Researcher: The surface this minibinder is meant to cover is a stretch of strands, loops and a short helix on a CHRD domain protein from Calidithermus.

The target, possibly one domain of the protein, reads: MRKTFGIVGLLALTLALGACTQTTTATYKSELRGQNENPPVVTSATGTATATLRADGTLVINGSFKDLSSQLATAVGGGVHLHIGAPGVNGEVVSALSVQAASDLLSGTFSGEVKLDAEEKAALEAGNLYINVHSVTHTSGEIRGQLVKQ

The starting binder reads: QAFFDDRDSEAFVRKLEAAIREPDPRFSPEETAQYKAQEFLRREGLEGDPEARALARRVRREYLKQLQ

Computed backbone of the complex, before any changes:
Amino acid sequence: MRKTFGIVGLLALTLALGACTQTTTATYKSELRGQNENPPVVTSATGTATATLRADGTLVINGSFKDLSSQLATAVGGGVHLHIGAPGVNGEVVSALSVQAASDLLSGTFSGEVKLDAEEKAALEAGNLYINVHSVTHTSGEIRGQLVKQ
Amino acid sequence: QAFFDDRDSEAFVRKLEAAIREPDPRFSPEETAQYKAQEFLRREGLEGDPEARALARRVRREYLKQLQ
């Protein structure tokens, strides 16, 4: 005769809460413009991006750019990066983004999934992460936009 | 927790320091150190590792202090 008393029922209650690490905790947008560069760049190029922050600290980025004044600088980490820096301040690369560019390298889309460290996550919350698109005549960046919380 | 073992970290730092010091006439030393650090992480398969990125950031920042 086996008695399964009390303790087994308590363990069964703990299972429902662990499954939601993929939950979006925040959404961000970026408008990429030459005037946001430091020093500012005069260009007709533009870009946009959206990003979602998951509960596990992963930032999921999707965006596009068009009308670069020269070819995407693919030799510079693929040409599109996530950076850490305040508006008007040039900062470090956090991660290269994956780029699917048109054959003339003047437009394209980009995406990335970036697990943020603590400094990077704090920067995101402060508005201090930005996306930068580099071109061969503007290797420091042609268009830039901060990720702004929605 | 294994990445921050002192022996592994010291070897990583030495290799990273060598990589970021390679000159590239297309860029300033600051820009070069940024891209070389990112390329190093990619080659090592560590670009997705936030602890490796944080260590590389510290190494790069220390190098740039030496240039000033």

Modeller: Every structure and outcome here is a model's prediction, untested by experiment. The starting binder has no reliable pose on the target. It is our first template, the best design so far, against which a variant is judged.

Researcher: R53L+R60F replaces two arginines in the binder's third helix. Gain, loss or neutral for binding?

Modeller: Neither arginine has a known partner, and the prediction is a loss. The binder still finds no settled position, so contacts cannot explain it.

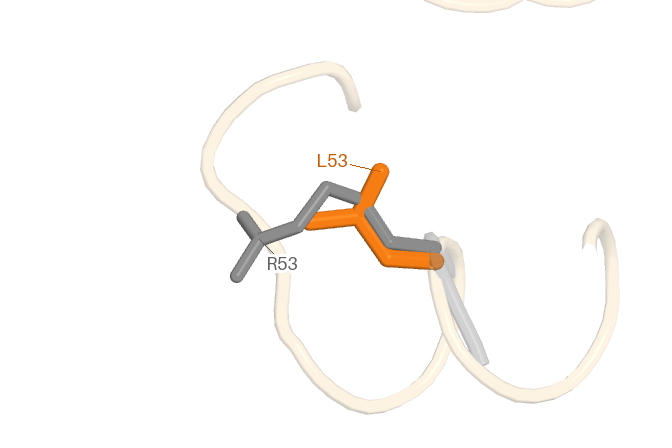
R53L, with no target residue near enough to draw; close-ups show old side chains gray, new ones orange and target residues blue. These views use one predicted model apiece and draw its polar contacts as dashes; some don't hold up in repeat predictions, and the text doesn't count them.

Researcher: A54F enlarges an alanine in that helix, also without defined contacts. Keep or toss?

Modeller: Toss; predicted binding worsens. The pose stays too uncertain to say what the ring meets.

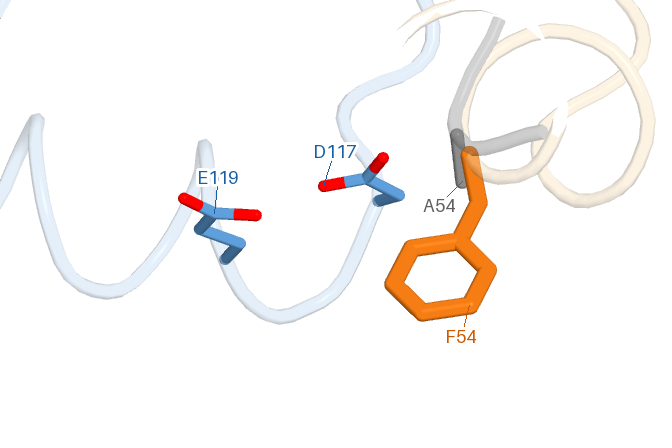
A54F beside the target's Asp117 and Glu119.

Researcher: F27I+Q34A changes a binder loop and the second helix, neither yet placed on the target. Does the fit improve?

Modeller: No, modelled binding worsens. Both side chains shrink, but with no trustworthy pose I cannot give a reason.

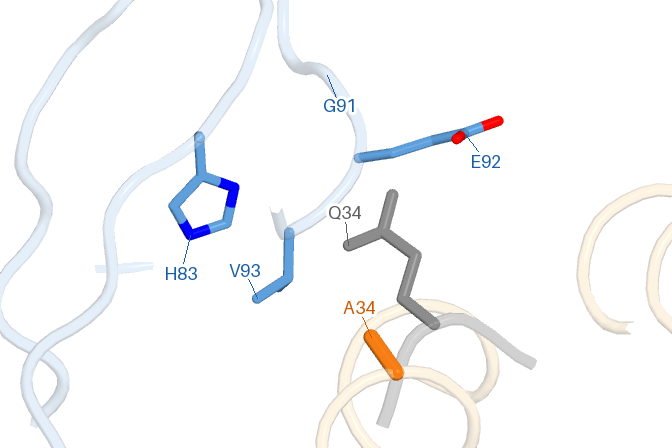
Q34A near the target's His83, Gly91, Glu92 and Val93.

Researcher: Q38H replaces another second-helix glutamine with no assigned partner. How would you label it?

Modeller: A predicted gain, and it becomes the template. The binder now has a credible pose, with His38 against the target's Val93, Ser95 and Ala96. A flat ring probably settles on that strand more readily than a flexible glutamine.

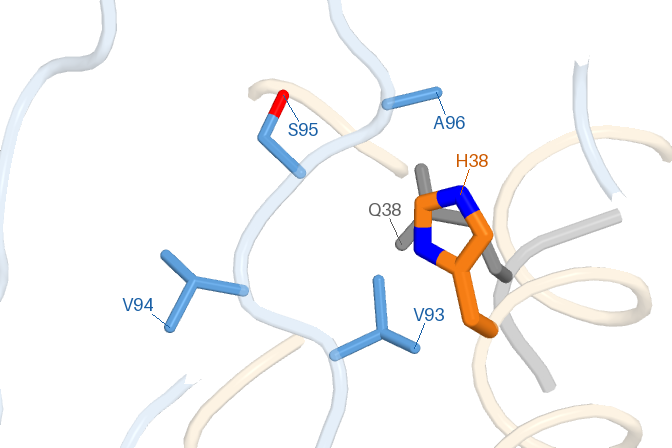
Q38H with target residues Val93 through Ala96.

Researcher: Keep or toss Y35F+R60L?

Modeller: The binder's Tyr35 lies against the target's Val76 and hydrogen-bonds to the backbone of Ala75, while its Arg60 rests on the target's Glu92 and forms a salt bridge with it. Keep both swaps; predicted binding improves greatly.

Phe35 nestles among the target's Val76, His81, Val93 and His134, and Leu60 still touches Glu92. The binder's Arg57 shifts its packing from Glu92 to Glu120. Shedding the hydroxyl may let the ring sit deeper, outweighing the lost polar bonds, though neither swap can take the credit alone.

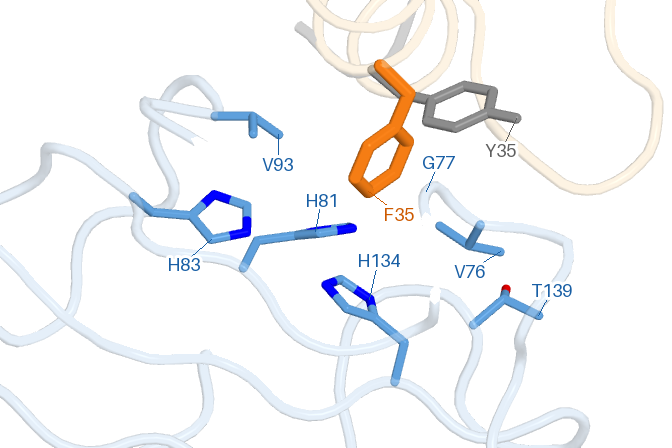
Y35F among the target's Val76, His81, Val93 and His134.

Researcher: Does Q34Y+E47D make the surfaces more complementary?

Modeller: The binder's Gln34 touches the target's Gly91 and Glu92, and its loop residue Glu47 hydrogen-bonds to Ser95 and the backbone of Ala96. Yes, computed binding improves, and both swaps join the template.

Tyr34 covers the target's Asn90, Gly91 and Glu92 and hydrogen-bonds to the Asn90 backbone. The shorter Asp47 only grazes Val94, and the binder's His38 loses a hydrogen bond to the Ala96 backbone. An aromatic face on an exposed loop is a plausible benefit, but the swaps arrive together.

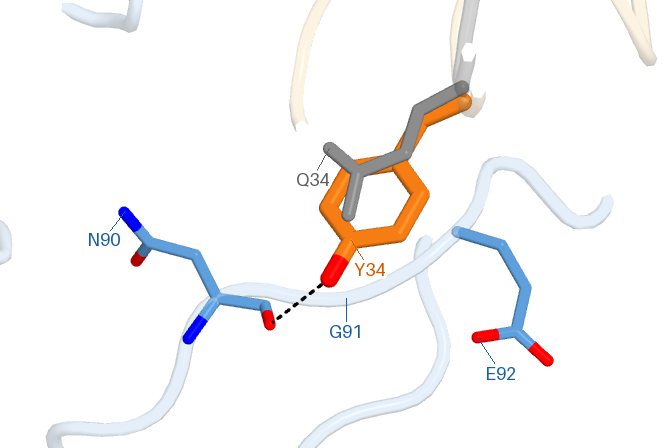
Q34Y over the target's Asn90, Gly91 and Glu92.

Researcher: What label goes on A11R+E31N?

Modeller: Ala11, in the binder's first helix, has no lasting target contact; Glu31, in the second, hydrogen-bonds to the target's Ser140. This is a predicted loss. Arg11 finds no partner and Asn31 keeps the bond, so the contacts leave it unexplained.

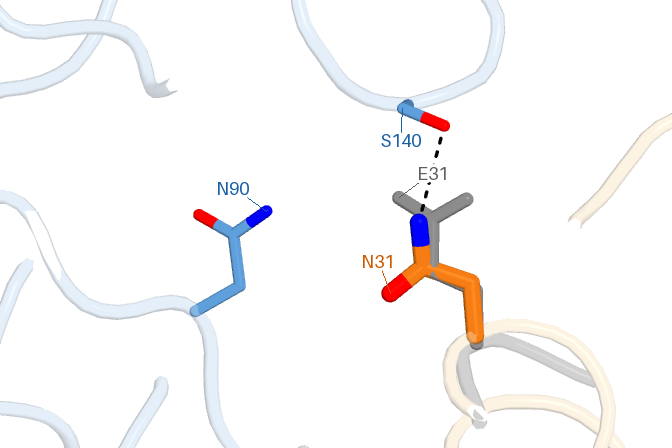
E31N with the target's Asn90 and Ser140.

Researcher: D24P changes a binder loop residue that makes no regular contact with the target. Is it worth keeping?

Modeller: Toss it; predicted binding falls sharply. Pro24 stays off the target too, although the binder's Glu22 and Pro25 now reach the target's Val136 and Thr139. Proline restricts the backbone and may distort the loop, so those added contacts need not mean a better fit.

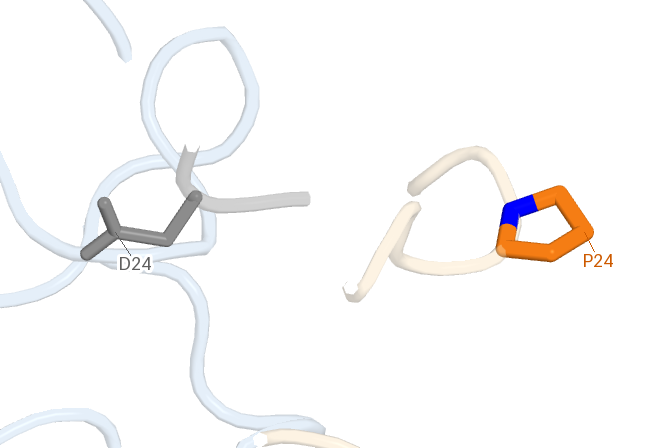
D24P, with no target residue close enough to show.

Researcher: In E31N+D47E, Glu31 starts out bonded to the target's Ser140, and Asp47 brushing Val94. Is the fit better?

Modeller: No, modelled binding worsens. Asn31 holds on to Ser140, and Glu47 regains the hydrogen bond to the target's Ala96 backbone. Both variants with Asn31 do worse, which hints that glutamate's charge or length matters, though neither isolates it.

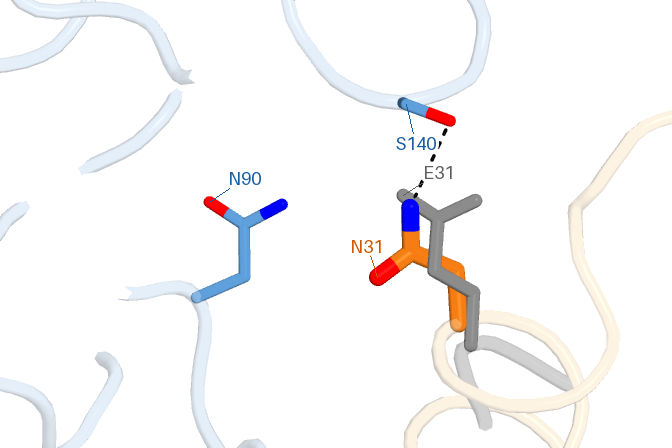
E31N next to the target's Asn90 and Ser140.

Researcher: Y34A+L64R: gain, loss or neutral?

Modeller: The binder's Tyr34 spans the target's Asn90 to Glu92, while Leu64, in the third helix, has no steady partner. The prediction is a large loss. Ala34 merely skims the target's Val93, giving up the loop packing and backbone bond. Arg64 gains packing and a salt bridge with Glu92, yet that does not rescue the variant. The missing ring is a likely cause, though Arg64 may contribute.

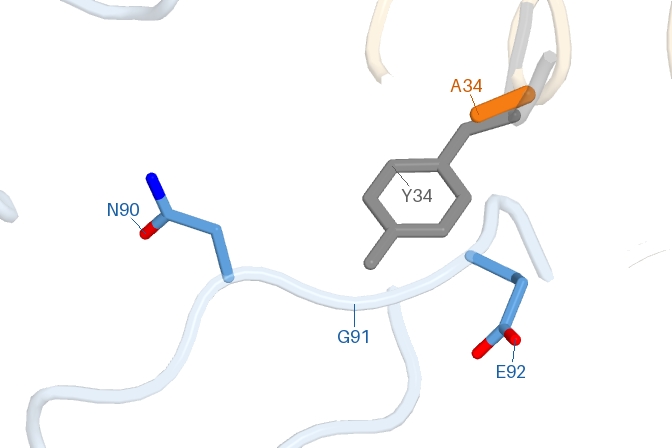
Y34A facing the target's Asn90, Gly91 and Glu92.

Researcher: Would you keep E30N+D47E? The binder's Glu30 has no persistent contact, and Asp47 only that light touch on the target's Val94.

Modeller: Toss; computed binding worsens. Asn30 stays free. Glu47 bonds to the target's Ser95 and Ala96 backbone, and His38 recovers its own Ala96 bond, but the binder's Arg57 stops packing on Glu120. Drawing closer at this strand may cost contact at the target's helix. The restored hydrogen bonds bring no net predicted benefit here.

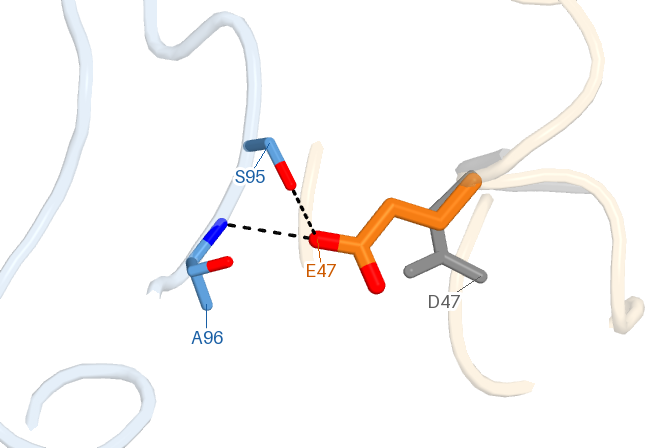
D47E beside the target's Ser95 and Ala96.

Researcher: E30N+L64R changes two binder residues that both lack steady contacts. Does complementarity improve?

Modeller: No, predicted binding is much worse. Neither new residue engages the target. Elsewhere, the binder's Pro50 leaves the target's Lys115, and its Arg61 loses a salt bridge to Glu92. Both variants with Arg64 fare badly, so an extra positive charge may unsettle this arginine-rich helix, though it never appears alone.

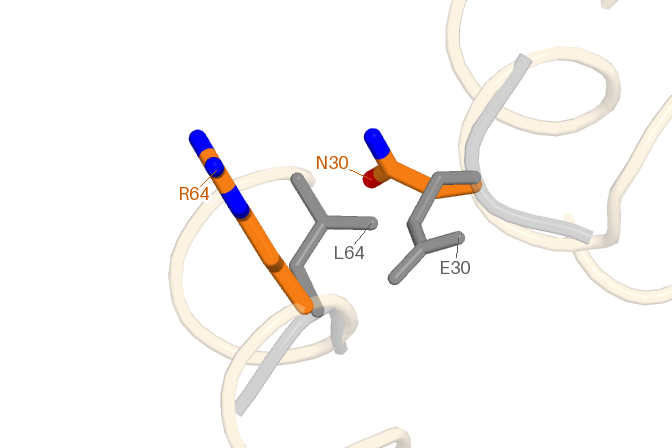
L64R and E30N, with no target residue within drawing range.

Researcher: How do you classify F35Y+R53N?

Modeller: The binder's Phe35 rests on the target's Val76. Its Arg53 hydrogen-bonds to the Lys115 backbone and pairs with Glu120. This is a large predicted loss, and the binder no longer has a dependable pose. Asparagine lacks arginine's reach and charge, and the returning hydroxyl may hinder the ring's packing; either could be responsible.

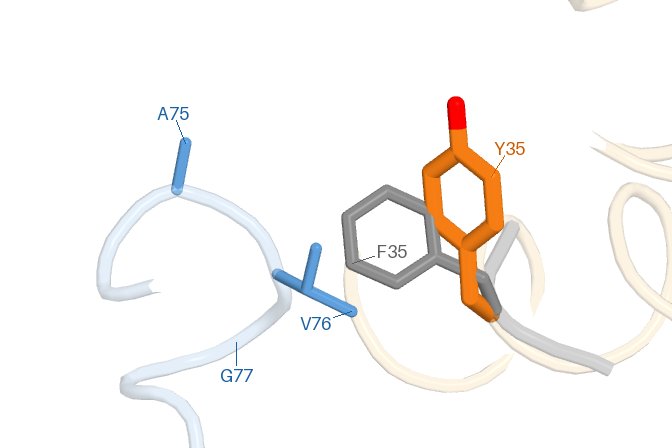
F35Y near the target's Ala75, Val76 and Gly77.

Researcher: R57K+L60D: keep or toss?

Modeller: The binder's Arg57 forms salt bridges with the target's Asp117, Glu119 and Glu120, and Leu60 leans on Glu92. Toss; modelled binding drops steeply and the pose becomes uncertain. Lysine keeps the charge but lacks the broad guanidinium group that can bridge several carboxylates. Asp60 would also put a negative charge beside Glu92. Both are plausible causes.

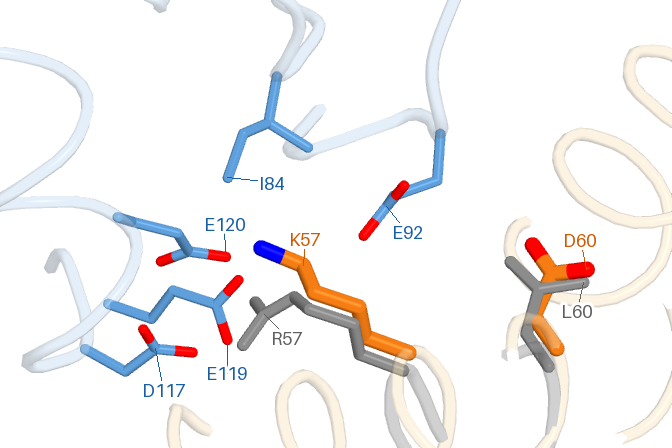
R57K and L60D with the target's Glu92, Asp117, Glu119 and Glu120.

Researcher: R53H+R57N replaces the arginines that meet the target's Lys115 backbone and its acidic Asp117, Glu119 and Glu120. Does it fit better?

Modeller: No, expected binding is far worse, with no convincing pose. Both replacements are shorter and largely uncharged, so the acidic patch probably loses its counter-charges.

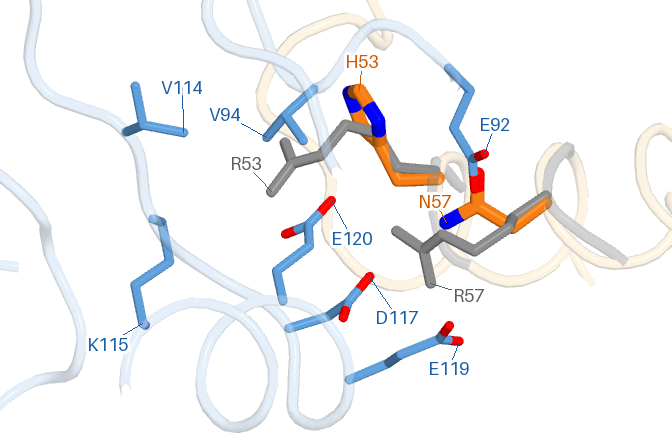
R57N and R53H near the target's Lys115, Asp117, Glu119 and Glu120.

Researcher: R42Q changes a second-helix arginine with no stable target contact. Gain, loss or neutral?

Modeller: About neutral in the prediction, so the template stands. Gln42 just brushes the target's Ala96, suggesting that this position sits at the rim and contributes little.

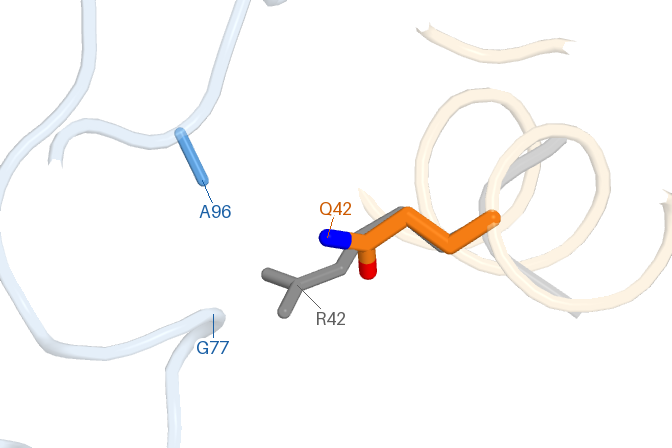
R42Q with the target's Gly77 and Ala96.

Researcher: Which design comes out best overall?

Modeller: The one carrying Q34Y+Y35F+Q38H+E47D+R60L. It has a confident modelled interface and is predicted to bind far better than the start.

Its sequence is: QAFFDDRDSEAFVRKLEAAIREPDPRFSPEETAYFKAHEFLRREGLDGDPEARALARRVLREYLKQLQ

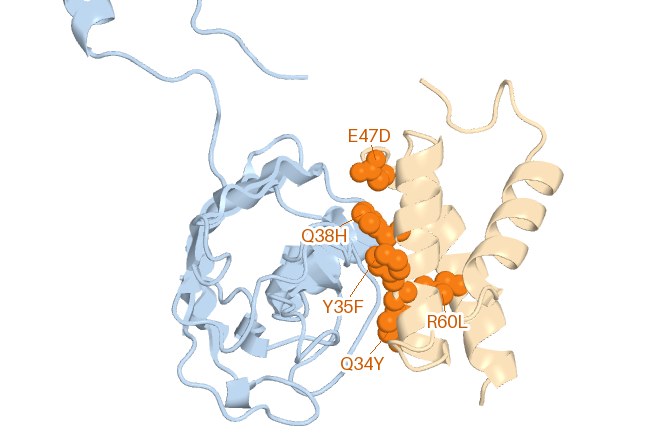
The final complex, with the target pale blue, the binder pale orange and side chains that differ from the start as orange spheres.

Researcher: What does this target want from a binder?

Modeller: The predictions favor rings on the binder's second helix: Tyr34 over the target's Asn90 to Glu92, Phe35 on Val76, and His38 against Val93 and Ser95. Nearby, the binder's Phe27 packs on Val76 and Thr139, and Glu31 hydrogen-bonds to Ser140.

On the third helix they favor long, positive side chains facing the target's acids: Arg53 to Glu120, Arg57 to Asp117, Glu119 and Glu120, and Arg61 to Glu92 and Glu119. The binder's Pro50 adds packing on Lys115 and Asp117, and its nonpolar Leu60 on Glu92.

They disfavor proline at binder position 24 and, on the evidence of paired swaps, replacing Arg53 or Arg57, shrinking Tyr34, restoring the hydroxyl at 35, or placing asparagine at 30 or 31, aspartate at 60 or arginine at 64. Extra hydrogen bonds or salt bridges do not by themselves ensure better predicted binding.